A phenylalanine projects from a helix near the N-terminus of the target, a bacterial PaaI family thioesterase, and its ring forms the centre of the site covered by a 70-residue minibinder. All structures and binding outcomes described here are computed predictions, and none comes from an experiment.

The target sequence is: MNEKAPQVDYTALRNFANQVPMYKLIGMEVIDVGPGYSRFRLPFRKELTQPFGVMHGGALASVADSAVAIALWGLLGADKIFTTIEMKINYIAPVGSGEVIAEGKIIHCGRRTAIGDVTVKDQNDRLVAKCLATYIILPAENSSAAPPIWKGNS

The starting binder sequence is: GPLKPLDESERRGAFRFLMRGITQPGGDPREIKRQAEEIQARLSLQEPPDEFLEAAAKMLLDQLDARIAQ

Structure prediction before any mutation:
Amino acid sequence: MNEKAPQVDYTALRNFANQVPMYKLIGMEVIDVGPGYSRFRLPFRKELTQPFGVMHGGALASVADSAVAIALWGLLGADKIFTTIEMKINYIAPVGSGEVIAEGKIIHCGRRTAIGDVTVKDQNDRLVAKCLATYIILPAENSSAAPPIWKGNS
Amino acid sequence: GPLKPLDESERRGAFRFLMRGITQPGGDPREIKRQAEEIQARLSLQEPPDEFLEAAAKMLLDQLDARIAQ
């Protein structure tokens, strides 16, 4: 990493990230975050199954993508916008009970792109999925919603 | 002027302001609190309610109150 890292409160980041509505909807939880790494927990639930009764690949893809996003958030702080532009995931073993743990690591972070590597394992430490994802990094919009947009000059 | 709900652009700015305040503490906590309270007041007018940003505003205000009390 070539830029000076921001000073991030990772406990606060974890607590904030766990308020994200999509994470609540799927049932995934950030259990660790630091600069360029994250760990998510996703319990098995029937609502997450595909027709044969195992966890849907879409749920696994969701937790893998989110693991990269949160790891990147820990690395870049709040002043950058980033979004997934590409991901590849290999589904290796089914999940029919218990939970999965997704561990995300940023393996490259340039000025405009970042690459994250995710390993998803079940509660027995068995490999469930492996993912590589590319994010584009954009400058944040020039705004602060309360002071510059709201006309509090009155 | 009268208090209005946040529009889409203002909502994005509010999100970044709240996220920065929560995760990268610094600056004058009384000034940041004033701004967070303005965001919170405008959020109270959203239809439907924005529960995520409301939770974020509360998190930041709780942090700031603790810092100011010290």
């Amino acid at each position: 990493m070539n830029e000076k890292a921001p000073q991030v409160d990772y406990t606060a980041l974890r607590n904030f990230a766990n308020q994200v509505p999509m994470y609540k909807l799927i049932g995934m939880e950030v259990i660790d975050v630091g600069p360029g790494y994250s760990r998510f927990r996703l319990p098995f639930r029937k609502e997450l199954t595909q027709p044969f009764g195992v966890m849907h690949g879409g749920a696994l893809a969701s937790v893998a993508d989110s693991a990269v996003a949160i790891a990147l958030w820990g690395l870049l702080g709040a002043d950058k916008i980033f979004t997934t532009i590409e991901m590849k995931i290999n589904y290796i073993a089914p999940v029919g009970s218990g939970e999965v743990i997704a561990e995300g690591k940023i393996i490259h972070c340039g000025r405009r792109t970042a690459i994250g590597d995710v390993t998803v394992k079940d509660q027995n430490d068995r490999l469930v999925a492996k993912c590589l994802a590319t994010y584009i990094i954009l400058p944040a919009e020039n705004s602060s919603a309360a002071p510059p947009i709201w006309k509090g000059n009155s | 002027g009268p208090l209005k709900p946040l529009d889409e652009s203002e909502r994005r700015g509010a999100f970044r302001f709240l996220m920065r305040g929560i995760t990268q503490p610094g600056g004058d906590p009384r000034e940041i609190k004033r701004q967070a309270e303005e965001i919170q007041a405008r959020l109270s007018l959203q239809e439907p309610p924005d529960e995520f940003l409301e939770a974020a505003a509360k998190m930041l205000l709780d942090q700031l109150d603790a810092r100011i009390a010290q």

That phenylalanine is target F16. Around it gather binder F15, M19 and I22 from helix 1, and F52, A56 and M59 from helix 3. Target W73 and the loop carrying A78 and D79 extend the site. Each candidate is made by mutating the parent, the best binder so far, and is judged against it. Mutations carry forward only when a candidate becomes the parent.

What does R16K do in helix 1, where the arginine rests against target A140 and forms a salt bridge with E141? The predicted effect is neutral. Lysine only grazes target A78, D79 and A140, while binder A14 gains contact with target W150. The salt bridge appears dispensable.

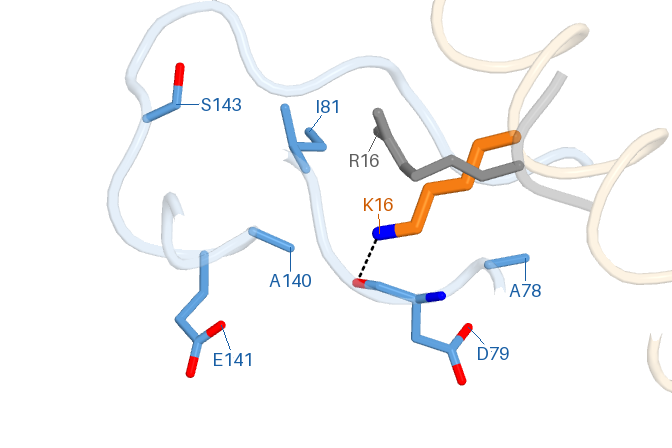
R16K, with the old side chain gray, the new one orange, and target residues including A140 and E141 blue. Dashes in these pictures mark polar contacts in a single prediction; the text follows the consensus of the predictions, so the two can differ.

How does F15P+E38D+I39K fare, given that binder F15 in helix 1 lies against target F16 and W73, while E38 and I39 in helix 2 make no lasting contact? The predicted effect is strongly negative, and the binder can no longer be placed reliably. Proline removes an aromatic ring and may distort the helix, but its share cannot be separated from that of the other mutations.

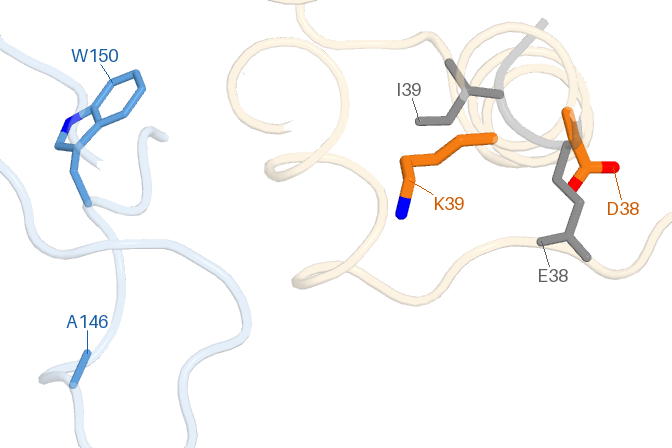
E38D+I39K, shown with target A146 and W150.

Binder F15 touches target F16 and W73, binder F52 covers target F16, Q19, V20 and P21, and binder M59 meets target N15 and F16. What follows from F15K+F52W+M59N? A large negative effect is predicted, with no dependable binding arrangement. Changing so much of the nonpolar surface around target F16 probably spoils the fit, though no single mutation can be blamed.

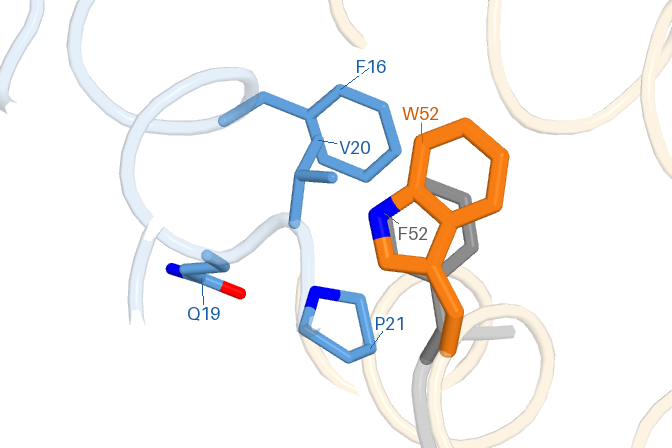
The F52W mutation of this candidate, beside target F16, Q19, V20 and P21.

What comes of A14V, at a helix 1 alanine that just brushes target A145? The prediction is essentially unchanged. Valine reaches target P148, but this nonpolar contact with the target's tail seems to add little.

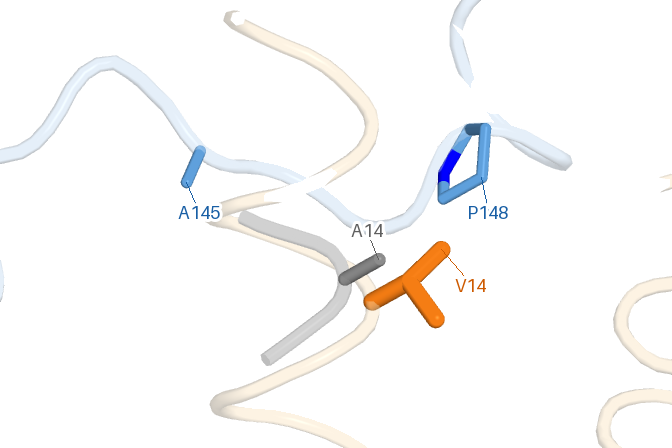
A14V, with target A145 and P148.

Binder E38, in helix 2, has no regular partner on the target. How does E38N compare? Its predicted effect is neutral. Asparagine finds no partner either, which suggests that the charge here matters little in this parent.

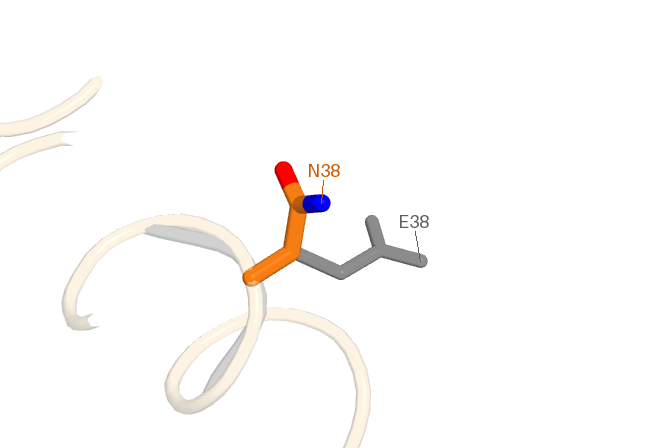
E38N, with the old binder overlaid on the new pose and no target residue near enough to draw.

What happens with E10N, early in helix 1, where glutamate skims target I149 and W150? No appreciable effect is predicted. The binder shifts on the target, and both N10 and A14 settle against target W150, apparently exchanging one arrangement for a comparable one.

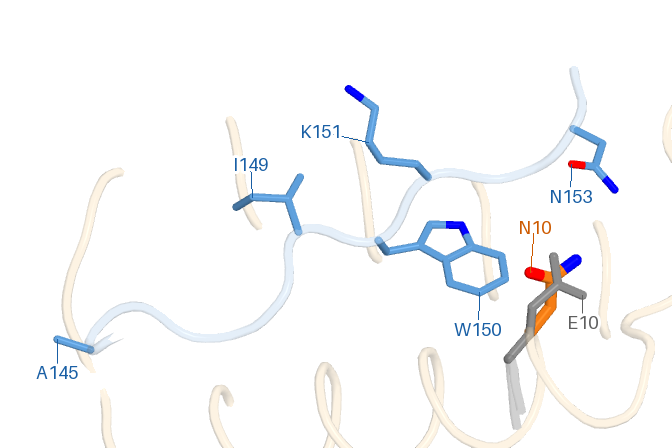
E10N, near target residues including I149 and W150.

What does F52W do alone, replacing the helix 3 ring that lies across target F16, Q19, V20 and P21? The predicted effect is negative. Tryptophan keeps those neighbours and adds target W73, so lost contacts do not explain the result. The larger ring may fit less comfortably in a space suited to phenylalanine.

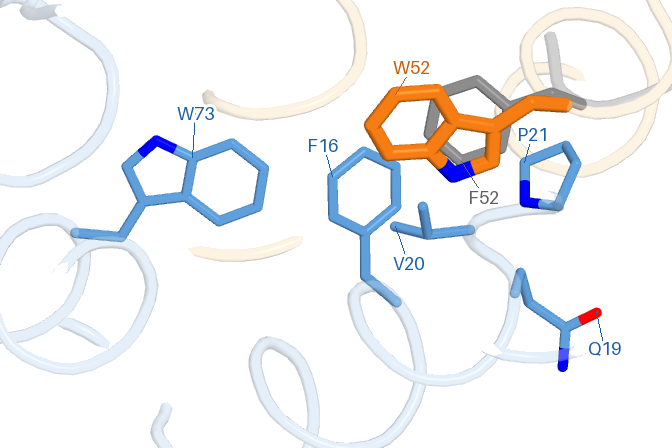
F52W, among target F16, Q19, V20, P21 and W73.

Binder L3 sits in the opening loop without a persistent target contact. What is the result of L3W? The effect is predicted to be neutral. Binder A14 picks up target W150, but the new tryptophan engages nothing steadily, probably because it lies outside the interface.

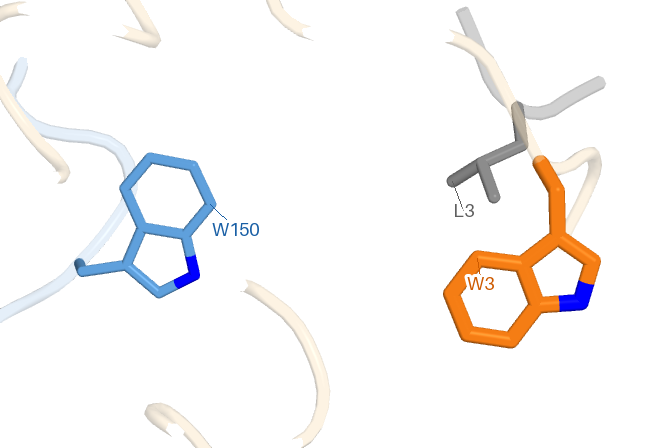
L3W, shown with target W150.

How does A14I fare in place of the alanine that lightly touches target A145? It comes out level with the parent in the prediction. Isoleucine makes no stable contact, and binder R20 loses its packing against target A78. As with valine, extra nonpolar bulk here seems to offer little.

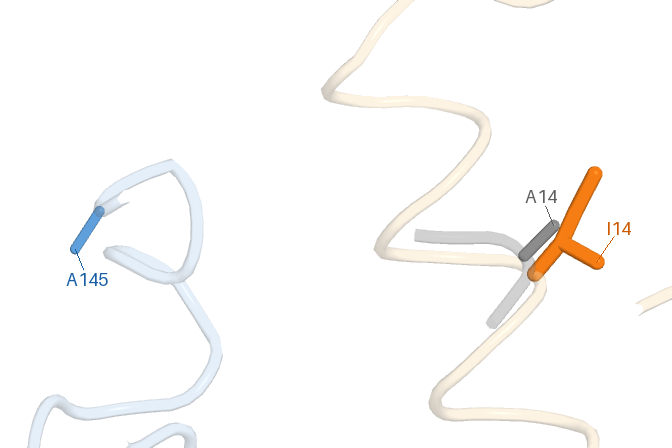
A14I, beside target A145.

In the loop after helix 1, binder Q24 leans on target V8 and hydrogen-bonds to the backbone of target A78. What does Q24Y bring? A negative effect is predicted. Tyrosine retains V8 but loses A78, although binder A55 gains contact with target Q19. A rigid ring may follow the target loop around A78 less well than a flexible chain.

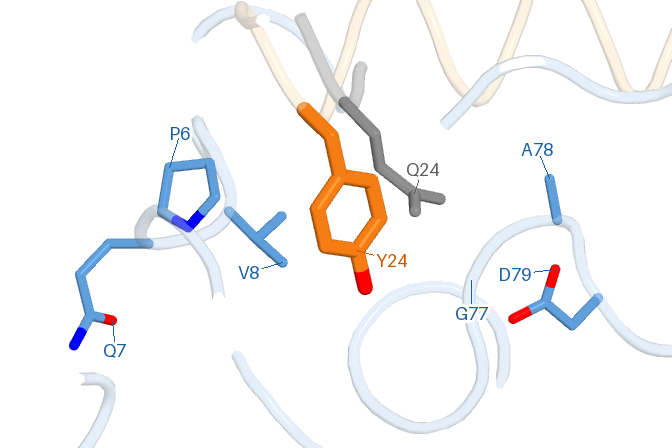
Q24Y, with target P6 to V8 and G77 to D79.

What about A55S, at a helix 3 alanine in glancing contact with target Q19? The predicted effect is negligible. Serine touches Q19 just as lightly, and its hydroxyl appears to find no useful partner.

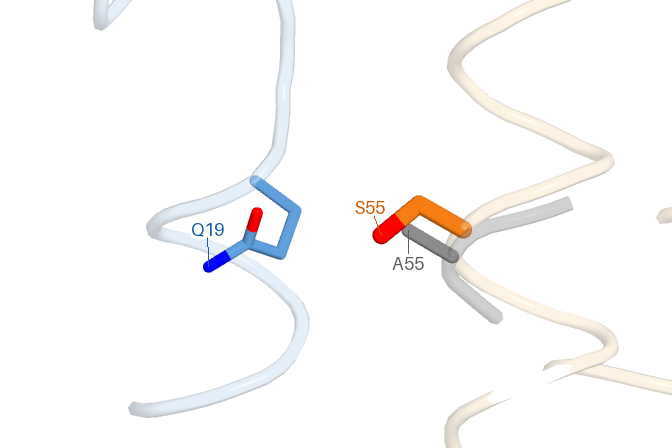
A55S, next to target Q19.

Binder I22, late in helix 1, presses against target F16. How does I22W turn out? The predicted effect is sharply negative, leaving no trustworthy placement of the binder. This mutation alone is responsible, most likely because the indole ring is too large for the space beside target F16.

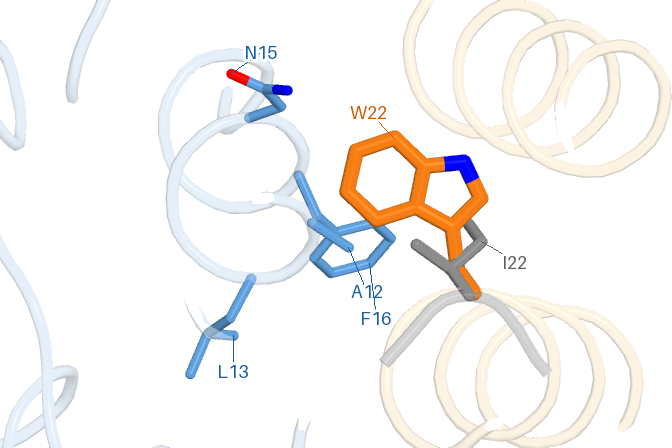
I22W, with target A12, L13, N15 and F16.

What follows when R16H replaces the arginine that contacts target A140 and pairs with E141? The predicted effect is neutral. Histidine rests on target I81 instead, while binder A14 gains target W150 and binder Q24 gains target G77. Together with lysine, this suggests a position that accepts varied side chains.

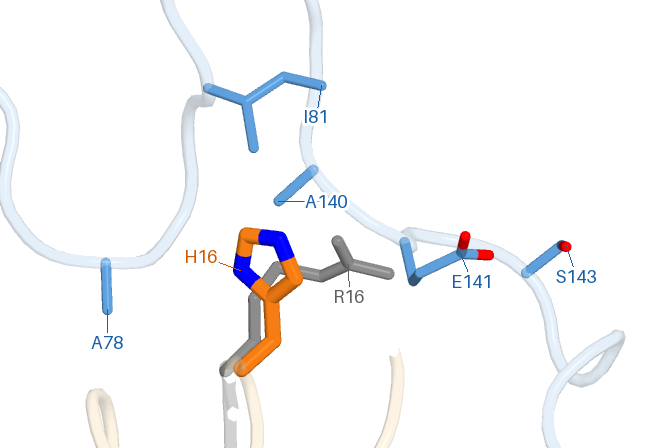
R16H, near target residues including I81, A140 and E141.

How does Q24M compare with the glutamine that touches target V8 and bonds to the A78 backbone? No real change is predicted. Methionine cannot make that side-chain hydrogen bond, but it lies along target G77 and A78. Set beside tyrosine, it implies that staying close to this loop matters more than the particular bond.

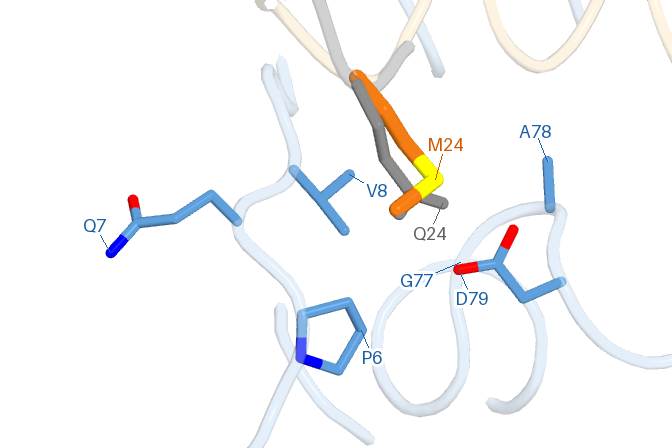
Q24M, with target residues including V8, G77 and A78.

At the end of helix 1, binder T23 contacts target L13 and shares a backbone-to-backbone hydrogen bond with target D9. What does T23V do? The predicted effect is positive, and this candidate becomes the parent. Both interactions persist. Valine has nearly the shape of threonine, with a methyl in place of the hydroxyl, so it probably makes a better neighbour for the nonpolar leucine.

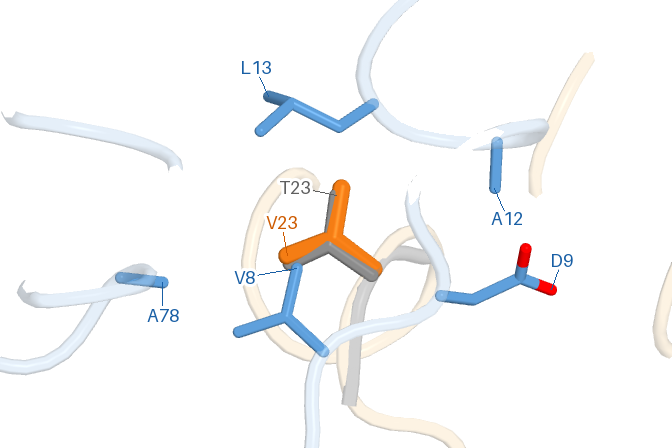
T23V, among target V8, D9, A12, L13 and A78.

In this parent, binder S9 in helix 1 has no settled contact, R16 rests on target I81 and A140, and binder A56 meets target F16. What results from S9A+R16N+A56G? A positive effect is predicted, and these mutations join T23V in the parent. Binder A9 remains unengaged, N16 only brushes target I81, A140 and E141, and G56 hardly reaches target F16. Elsewhere, binder E38 gains target W150 and binder A55 gains target Q19. Smaller side chains may let the helices settle differently, but no one mutation can take the credit.

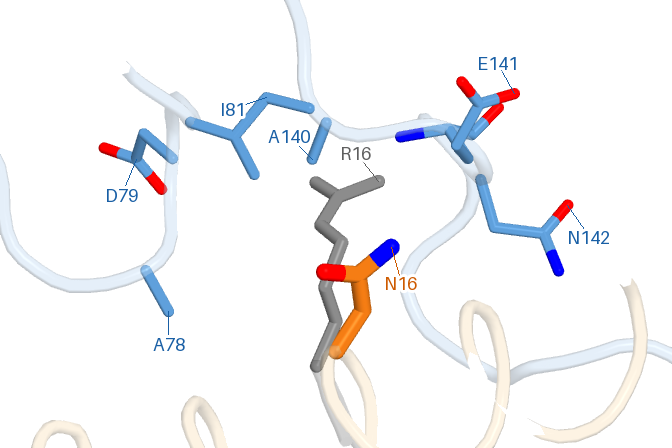
The R16N mutation of this candidate, near target residues including I81, A140 and E141.

Binder M19 lies in helix 1 against target F16, W73 and A78. How does M19N fare? Its predicted effect is positive, so it is carried into the parent. Asparagine gives up F16, stays against W73 and A78, and forms a hydrogen bond to W73. Binder V23 now reaches target W73, and binder Q24 touches target P6 and bonds to its backbone. Meanwhile binder F15 loses target W73 and binder R20 loses target A78. The likely benefit is a short polar side chain that can satisfy the indole NH while letting the end of helix 1 draw closer.

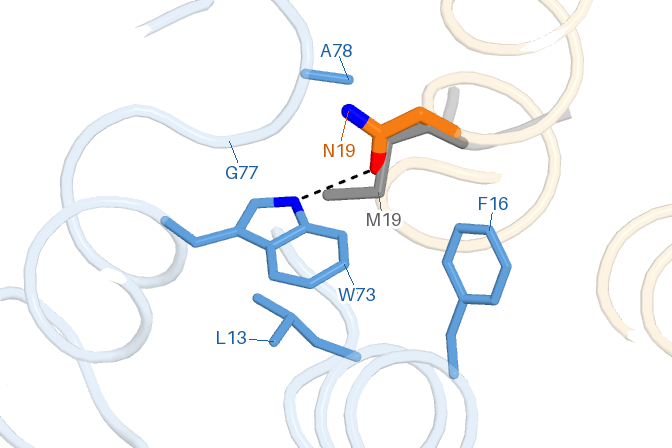
M19N, with target L13, F16, W73, G77 and A78.

What is the effect of E10V, now that this helix 1 glutamate lies against target I149? The prediction is negative. Valine contacts both target I149 and W150, but binder E38 loses its hold on W150. Valine may displace a more useful interaction, or a nonpolar branched residue may suit this spot poorly, since polar asparagine is tolerated in the starting binder.

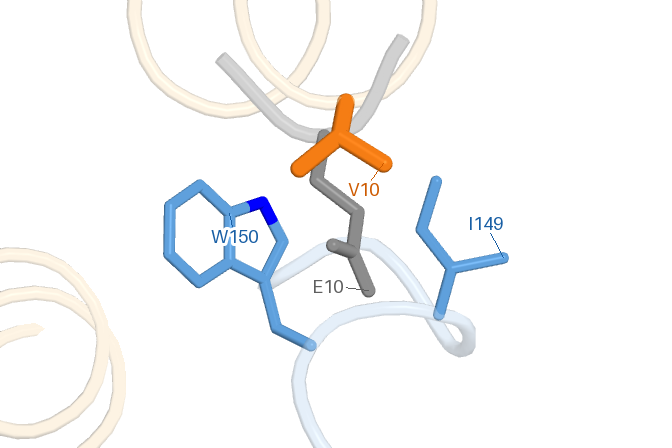
E10V, beside target I149 and W150.

What happens when N16R restores arginine in place of the asparagine that skims target I81, A140 and E141? The predicted effect is neutral, and the parent keeps N16. Arginine lies against target A140 without its original salt bridge, and binder Q24 loses its bond to the target P6 backbone. The choice between these residues seems to matter little here.

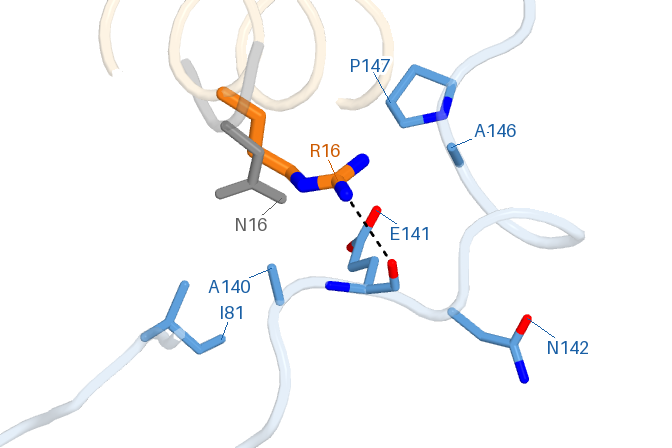
N16R, near target residues including I81, A140 and E141.

The best design overall carries S9A+R16N+M19N+T23V+A56G. Relative to the start, the combined predicted effect is strongly positive, and the interface is modelled with confidence.

Its sequence is: GPLKPLDEAERRGAFNFLNRGIVQPGGDPREIKRQAEEIQARLSLQEPPDEFLEAGAKMLLDQLDARIAQ

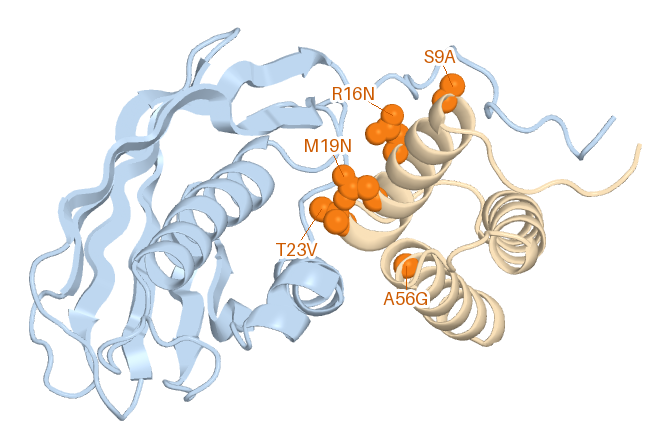
The whole final complex, with the target pale blue, the binder pale orange, and side chains that differ from the start as orange spheres.

The predictions favor a closely fitted nonpolar surround for target F16, supplied by binder F15, I22, F52 and M59, with F52 also covering target Q19 to P21. Beside it, they favor a short polar residue at binder position 19 to hydrogen-bond with target W73, and valine at position 23 to meet target L13 and W73 while its backbone bonds to target D9. Binder position 24 suits a flexible chain, glutamine or methionine, that stays near target A78. Binder R20 keeps a salt bridge with target D79, though its value is untested. Target W150 is surrounded by binder A14, F17, Q35, E38 and I39, with E38 providing a hydrogen bond, while binder position 16 tolerates several polar or charged residues.

The predictions disfavor tryptophan at binder position 22 or 52, tyrosine at 24, valine at 10, and the combinations that put proline or lysine in place of F15. On this surface, they reward matching the size and polarity of each side chain to its neighbours more than adding bulk to reach further contacts.